# A minibinder against the sheet face of the thioesterase YigI

The target was YigI, a medium/long-chain acyl-CoA thioesterase from Alphaproteobacteria. The site was a face of β-strands and adjoining loops, where hydrophobic side chains lay among polar and charged ones.

Target sequence: MTPEKRAQIRDSFARQGLMATLGATLDDLEPGQATIAAPITDRSSQQHGFAHAGLVFAIGDSAAGYAAMTLTGPAAEVLTAEMKINLLRPSQGESLIAFGRVLKPGRRLIVVVSEVWALTGGDRVHVAQLQGTIVPV

The starting binder, of 85 residues: GKEEILAIRATQEPPEEVQKLAAEYGVELDAEIQSMSQVGEEMYLTWMGKDDNDNYAFLYIVLDEDGDFFAALEVNGKIVTKDLN

The two are predicted to dock like this:
């Protein structure tokens, strides 16, 4: 991945208003991979104090999309065509971390996955799995 | 190819060779498919399961626009990619 592509992706993340609203950070970016973390706060919680599924989806979807974007051409951007989430365990903890990965880089359709973990101290719990397709534009 | 598509439509179960691979990792896949999607000429399928340690596992099968067949198994965040074409 070129420094120009890395800078493009970090700039794109910085311009996402939702990521700023959620307090999300782009913690790692490698060819075919992206890592996004976010705190679980009162403003991103559901009625029982767990992370809202919307927070989980937002960071999971974005991590998968940026993972795909690392493999696109210099000027290309990406759009999610579809993304499915399996909510596996309660999203309880101090923060969430999403690991987005390219499963299969296609010419017109990039197949991605993203796994989301809830963190409390040193413990990690697998709370969600996303599977989807990304379109380069 | 077409043979994998026809088998999946009839059974909605993972191919036998992939089920054997999952079993080598201690994974039992649910018989019911989790997702079957088609975007244009490309198709992907997902099954879910667990290993003996209560870790989630996922099977992905992808049929791309060229008709090539690709499968990957993920167990507890580790991907075992296998080209079964």
């Amino acid at each position: 991945m070129t420094p120009e592509k890395r800078a493009q992706i970090r700039d794109s993340f910085a311009r996402q208003g939702l990521m700023a609203t959620l307090g999300a950070t782009l913690d790692d970016l490698e060819p075919g991979q992206a890592t996004i973390a976010a705190p679980i706060t009162d403003r991103s919680s559901q009625q029982h104090g767990f992370a809202h599924a919307g927070l989980v989806f937002a960071i999971g979807d974005s991590a998968a999309g940026y993972a795909a974007m690392t493999l696109t051409g210099p000027a290309a951007e990406v759009l999610t065509a579809e993304m499915k989430i399996n909510l596996l365990r309660p999203s309880q903890g101090e923060s969430l971390i999403a690991f987005g990965r390219v499963l299969k880089p296609g010419r017109r359709l990039i197949v991605v996955v993203s796994e989301v973990w809830a963190l409390t101290g040193g413990d990690r719990v697998h709370v969600a799995q996303l599977q989807g397709t990304i379109v380069p534009v | 190819g077409k043979e994998e598509i026809l088998a999946i439509r009839a059974t909605q179960e993972p191919p036998e060779e992939v089920q054997k691979l999952a079993a080598e990792y201690g994974v039992e896949l649910d018989a019911e498919i989790q997702s079957m999607s088609q975007v244009g000429e490309e198709m992907y399928l997902t099954w879910m399961g667990k290993d003996d340690n209560d870790n989630y596992a996922f099977l992905y099968i992808v049929l791309d626009e060229d008709g090539d067949f690709f499968a990957a198994l993920e167990v507890n965040g580790k991907i075992v990619t296998k080209d079964l074409n």

All structures and changes in binding described here were computed, and none was measured in the lab. Each design was made from the best one so far, the working design, and compared with it.

## The charged rim

The first design carried K78E, on binder strand 6, and predicted binding moved upward from the start. Lys78 had made no consistent contact, whereas Glu78 just reached the target's Arg101. An acid probably suited that basic neighbour better than a lysine did, although so light a contact explained little. K78E was kept.

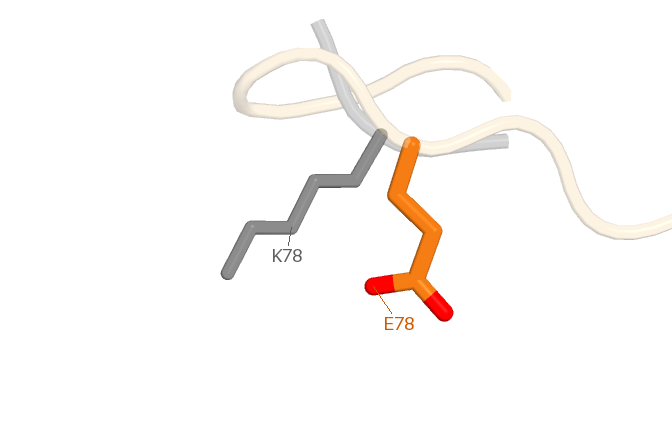
The K78E substitution, with the old side chain in gray and the new in orange; target residues, blue in close-ups, are too distant to be drawn here. Here and below, any dashes link polar atoms that lie close in one sampled model; a bond that most other predictions lack is treated as absent in the text.

With E65R, in a binder loop, the design likely ranked below the working design as a binder. Glu65 had hydrogen-bonded to the target backbone from Arg107 to Leu109 and formed a salt bridge with Arg108. Arg65 held on to nothing, presumably repelled by those arginines, and was dropped.

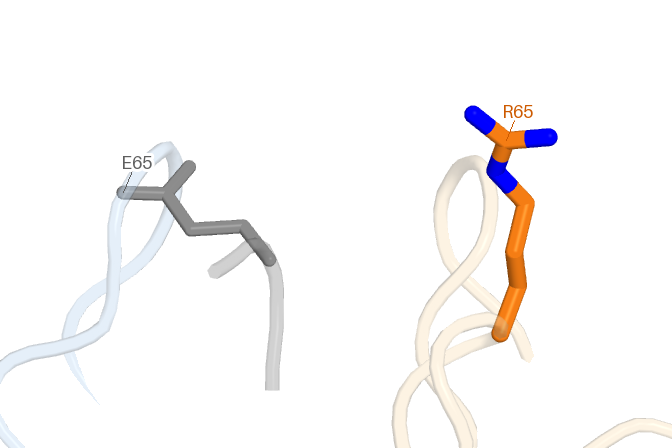
E65R, with the old binder laid onto the new pose and no target residue near enough to draw.

The verdict on E42W, in strand 3, was that predicted binding was essentially unaffected. Glu42 had rested against the target's Leu109 and Val111. Tryptophan kept both and reached Lys104, while the binder's Glu65 lost its hold on Leu109. Gain and loss may have cancelled, and Glu42 stayed.

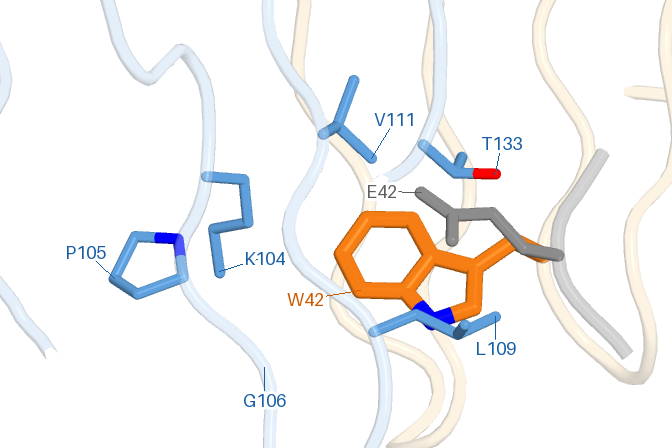
E42W among target residues including Lys104, Leu109, Val111 and Thr133.

Relative to the working design, D54W on strand 4 made the modelled interaction weaker. Asp54 had held the target's Arg89 through a salt bridge and a backbone hydrogen bond, whereas tryptophan only grazed it. Bulk was apparently no replacement for the charge pair, so Asp54 remained.

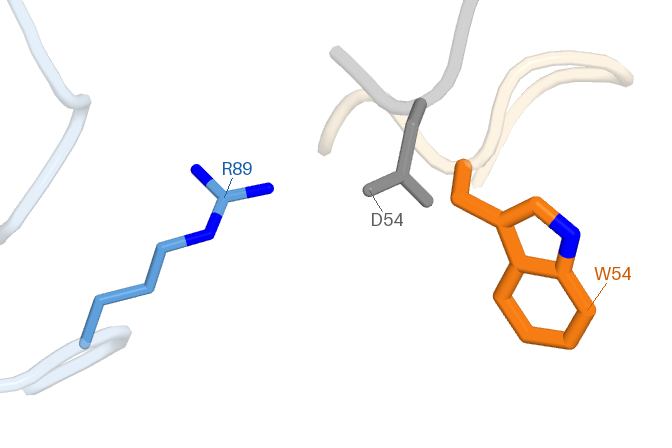
D54W beside the target's Arg89.

## The central strands

Given Y44V, on strand 3, the design was expected to surpass the working design in binding by a wide margin. Tyr44 had lain against the target's Glu82 and Gln131, hydrogen-bonding to the former. Valine kept only the Gln131 contact, and the binder's Glu42 now met the target's Thr133. A compact, β-branched residue suits a strand and may have let the two sheets fit better, though the contacts alone did not explain so large a gain. Y44V was carried forward.

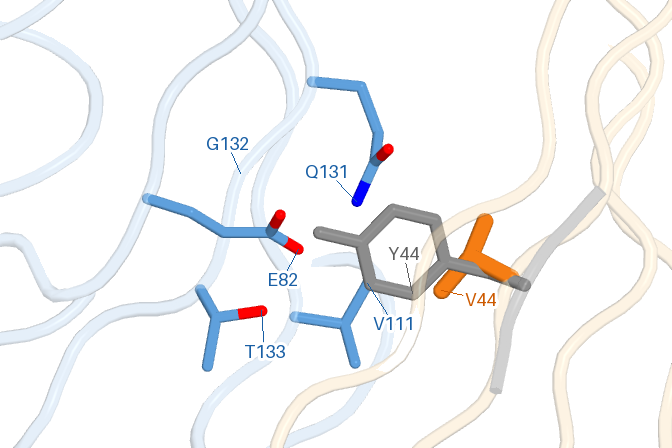
Y44V with the target's Glu82, Val111, Gln131, Gly132 and Thr133.

After S35Y/F58N, computed binding fell far below that of the working design. Ser35, on strand 2, had touched the target's Lys84, and Phe58, on strand 4, had covered its Leu88 and Gln129. The new binder could not be placed reliably, so no new contacts could be read. Crowding at position 35, lost hydrophobic surface at 58, or both could have been responsible. Neither was kept.

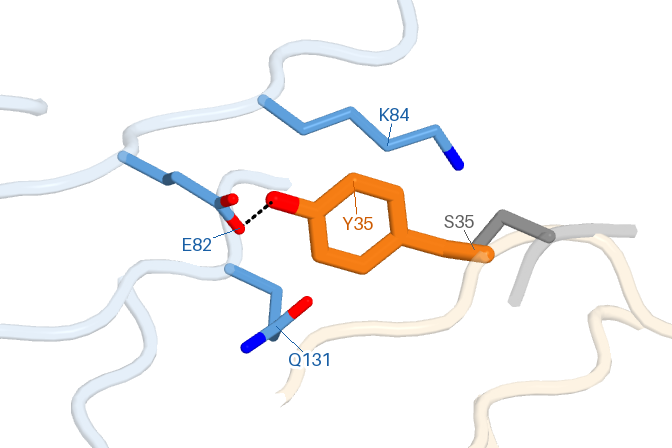
S35Y with the target's Glu82, Lys84 and Gln131.

With Q34Y, on strand 2, the binder was predicted to rank below the working design. Gln34 had hydrogen-bonded to the target's Lys84 and Asn86, whereas tyrosine merely leaned on Asn86. The binder's Asp54 also lost its bonds to Arg89. A flexible amide seemed the better partner for this polar patch, and Gln34 stayed.

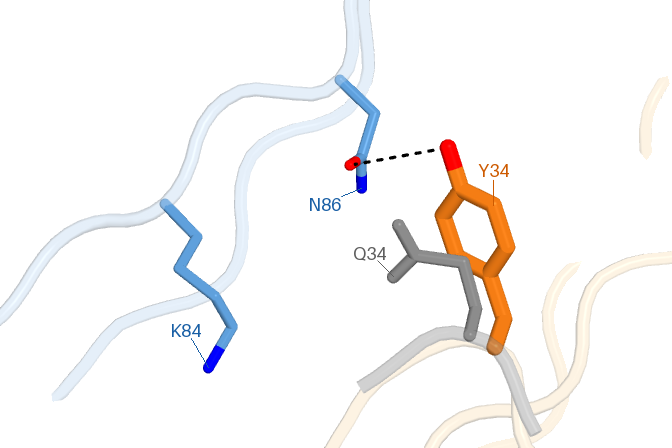
Q34Y beside the target's Lys84 and Asn86.

## The basic loops and neighbouring strands

For E65D/E74S, the upshot was improved predicted binding. In the binder loop, Asp65 gave up the glutamate's hydrogen bonds to the target backbone, but formed a salt bridge with Arg108 and still touched Leu109. On strand 5, Glu74 had sat against the target's Glu115. Serine replaced that like-charge contact with a hydrogen bond and kept the one to Gln129. Relief of repulsion was a plausible cause, but neither substitution was tested alone. Both entered the working design.

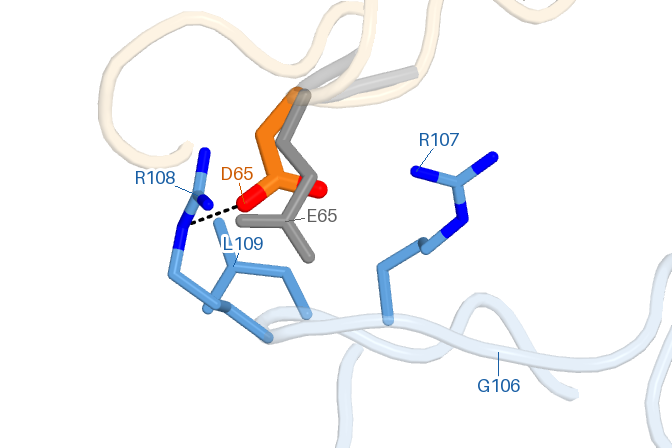
E65D against the target's Gly106, Arg107, Arg108 and Leu109.

Compared with that design, V62M/F70W weakened the computed interaction. On strand 4, Val62 had only brushed the target's Leu103 and Val111, and methionine pressed against both and Lys104. On strand 5, Trp70 kept the phenylalanine's contact with Lys104 but exchanged Leu103 for Pro105. Hydrogen bonds from the binder's Ser35 and Glu42 to the target were lost, suggesting that the added bulk disturbed the fit. The pair was set aside.

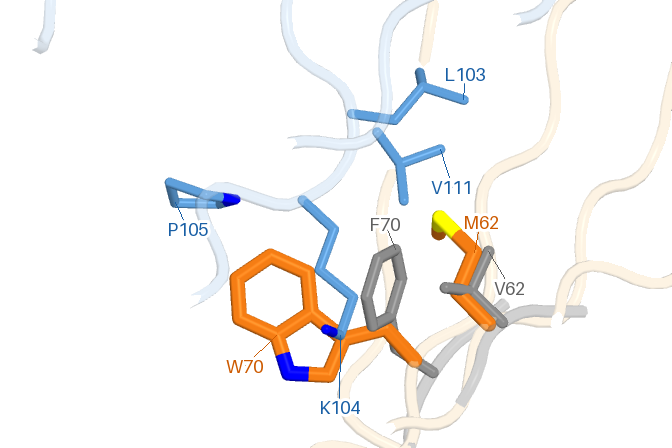
V62M/F70W with the target's Leu103, Lys104, Pro105 and Val111.

Given D54G/A72Y, the design was expected to fall short of the working design in binding. Gly54 retained the backbone hydrogen bond to the target's Arg89 but lost the salt bridge. On strand 5, Tyr72 added the target's Lys104 to alanine's contact with Leu103, while the binder's Phe70 came away from that leucine. The missing salt bridge echoed D54W, though either substitution could have done the harm, and both were dropped.

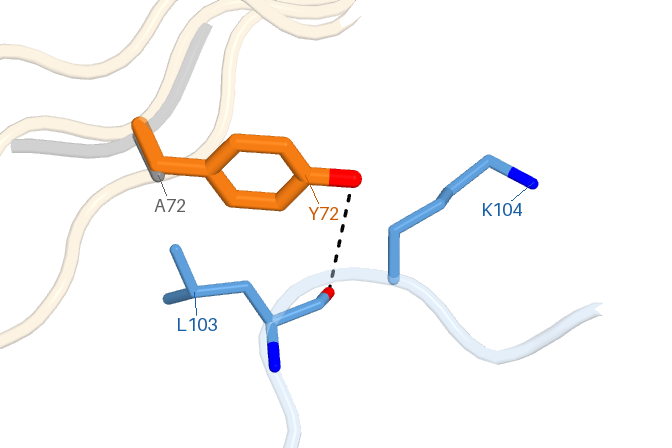
A72Y beside the target's Leu103 and Lys104.

After F70W alone, modelled binding moved neither up nor down to any real extent. Tryptophan preserved the contacts with the target's Leu103 and Lys104 and added Val111. The earlier loss with V62M/F70W therefore pointed to the methionine, by itself or crowded by the larger ring. Phe70 was retained.

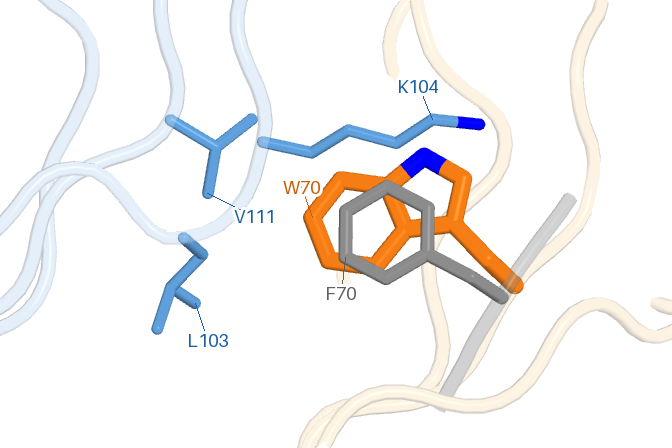
F70W with the target's Leu103, Lys104 and Val111.

## The sheet face and its margins

With S37R/G77Y, the binder was predicted to rank far below the working design. Ser37, on strand 2, had only skimmed the target, whereas arginine formed a salt bridge with its Glu82 and hydrogen bonds to Gln131 and Thr133. In a binder loop, Tyr77 replaced glycine's glancing contacts with firmer ones to the target's Phe99, Trp117 and Arg124. These gains did not explain the result. The binder's Ser35, Val39 and Glu42 each lost a contact, so the larger residues may have unseated the sheet, or the loop may have needed glycine's flexibility. Neither was adopted.

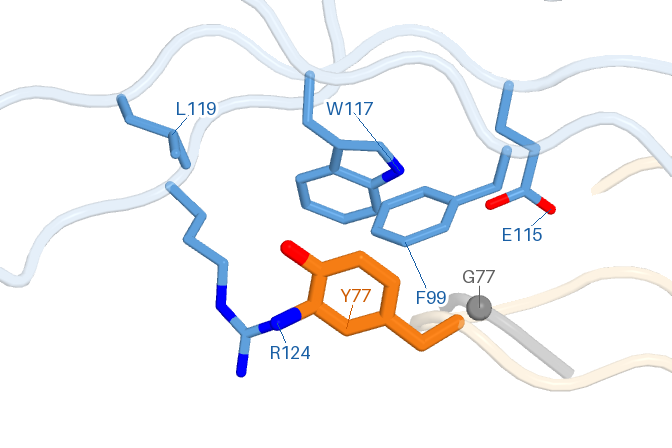
G77Y among target residues including Phe99, Trp117 and Arg124.

Q34N/V44D came down to poorer predicted binding. Asn34 preserved glutamine's hydrogen bond to the target's Lys84. Asp44 gained a hydrogen bond to the target's Gln131 but lost valine's contact with Val111. Placing a charge between the sheets was a likely cost, although the shorter amide at position 34 could have contributed. The working design was unchanged.

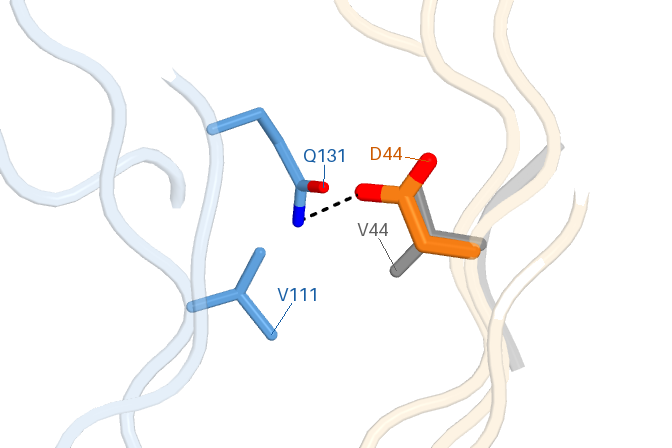
V44D with the target's Val111 and Gln131.

Relative to the working design, D68Y on strand 5 made the predicted interaction weaker. Asp68 had been at the edge of contact with the target's Lys104, and tyrosine lay against it. The binder's Glu42 left Thr133 and paired with that lysine, while Ser35 lost its hydrogen bond to Lys84. This rearrangement, or the removal of an acid near a basic loop, may have outweighed the new contacts. Asp68 stayed.

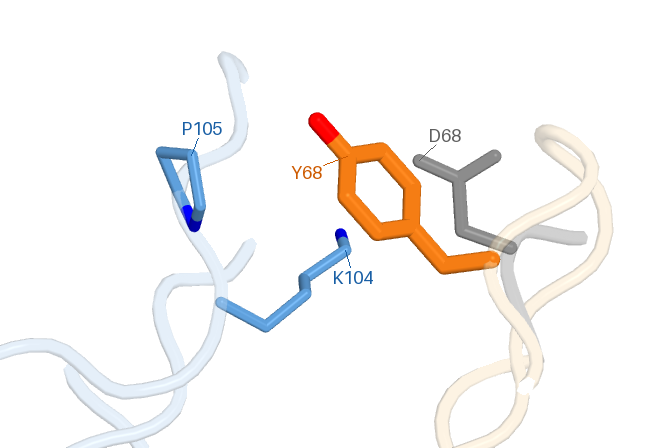
D68Y beside the target's Lys104 and Pro105.

Given I79L, on strand 6, the design was expected to bind about as well as the working design. Both isomers rested on the target's Arg101 and Leu103, so the branching of this aliphatic side chain seemed unimportant. Ile79 was left in place.

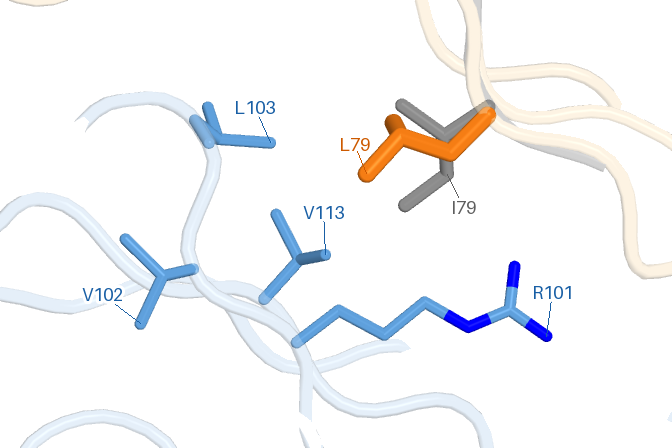
I79L with the target's Arg101, Val102, Leu103 and Val113.

After N76W, in a binder loop, computed binding stayed about level. Asparagine had scarcely reached the target's Trp117 and Arg124, and tryptophan settled against both. Extra contact at this margin apparently counted for little, and the substitution was not kept.

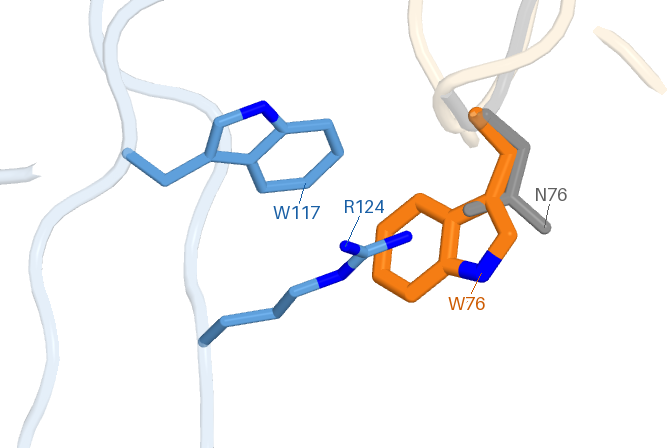
N76W beside the target's Trp117 and Arg124.

With Y56E, on strand 4, the design ranked below the working design in predicted binding. Tyr56 had spanned the target's Leu88 and Arg89. Glutamate touched only Leu88 and did not pair with the arginine, which also lost its salt bridge to the binder's Asp54. The ring may have helped to position Arg89, and Tyr56 remained.

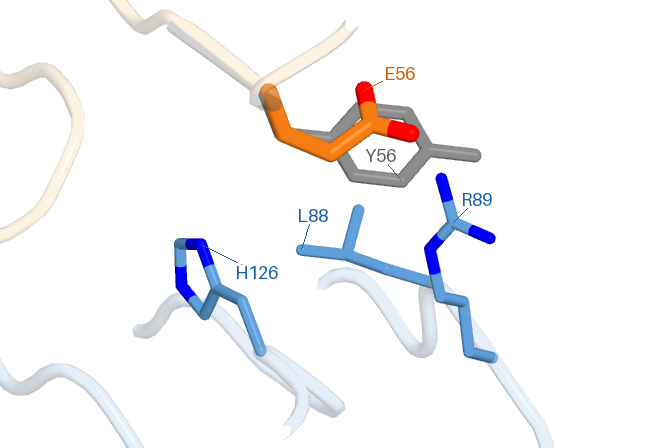
Y56E with the target's Leu88, Arg89 and His126.

The verdict on I5L, in binder helix 1, was no appreciable change in modelled binding. Neither isoleucine nor leucine made a lasting contact with the target, consistent with a conservative change away from the interface. Ile5 was retained.

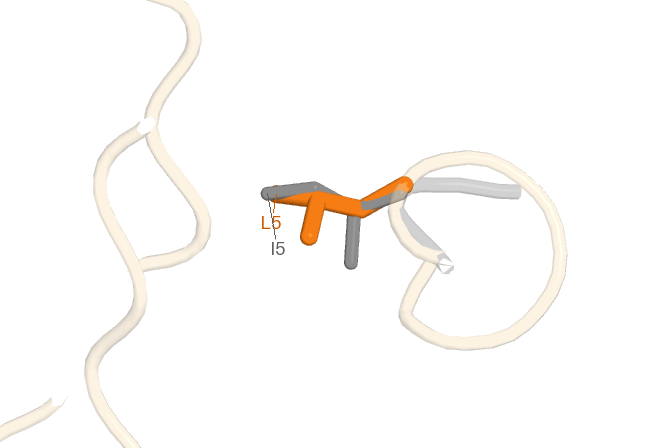
I5L, with no target residue close enough to be drawn.

## The interface as a whole

The best design carried Y44V/E65D/E74S/K78E. It was predicted to bind far better than the starting design, and its interface was modelled with confidence.

Its sequence: GKEEILAIRATQEPPEEVQKLAAEYGVELDAEIQSMSQVGEEMVLTWMGKDDNDNYAFLYIVLDDDGDFFAALSVNGEIVTKDLN

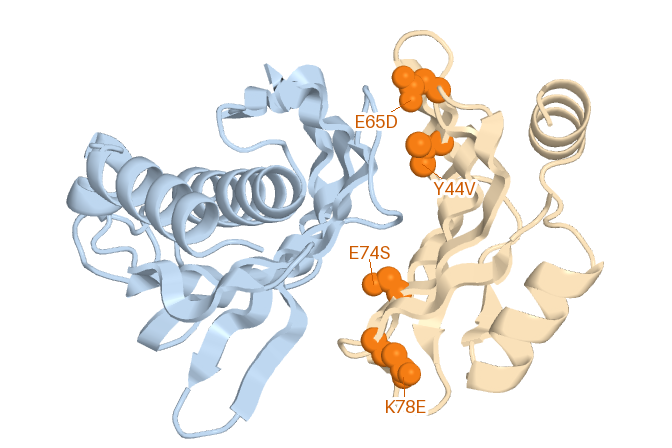
The final complex, with the target in pale blue, the binder in pale orange and the side chains that differ from the start as orange spheres.

At the centre, the predictions favored a binder sheet with compact side chains. Position 44 did best as a small hydrophobic residue against the target's Val111 and Gln131, with polar Gln34 and Ser35 bonding to the target's Lys84. The binder's aromatic residues covered the surface alongside: Tyr56 and Phe58 over the target's Leu88, and Tyr60 and Phe70 over its Leu103.

Around the rim, the predictions favored acids facing the target's arginines, with Asp54 at Arg89, Asp65 and Asp66 at the loop bearing Arg107 and Arg108, and Glu78 towards Arg101. Opposite the target's Glu115, the best design had a small, neutral hydrogen-bonding residue, Ser74, although its benefit was seen only together with E65D.

The changes to avoid were removing or reversing the rim acids, giving up the ring at binder position 56, and placing tyrosine at 34 or 68. Paired substitutions also cast doubt on a charge at 44, loss of the ring at 58, and bulk at 35, 37, 62, 72 and 77. Larger side chains often added contacts, but no design that introduced a large aromatic residue improved predicted binding.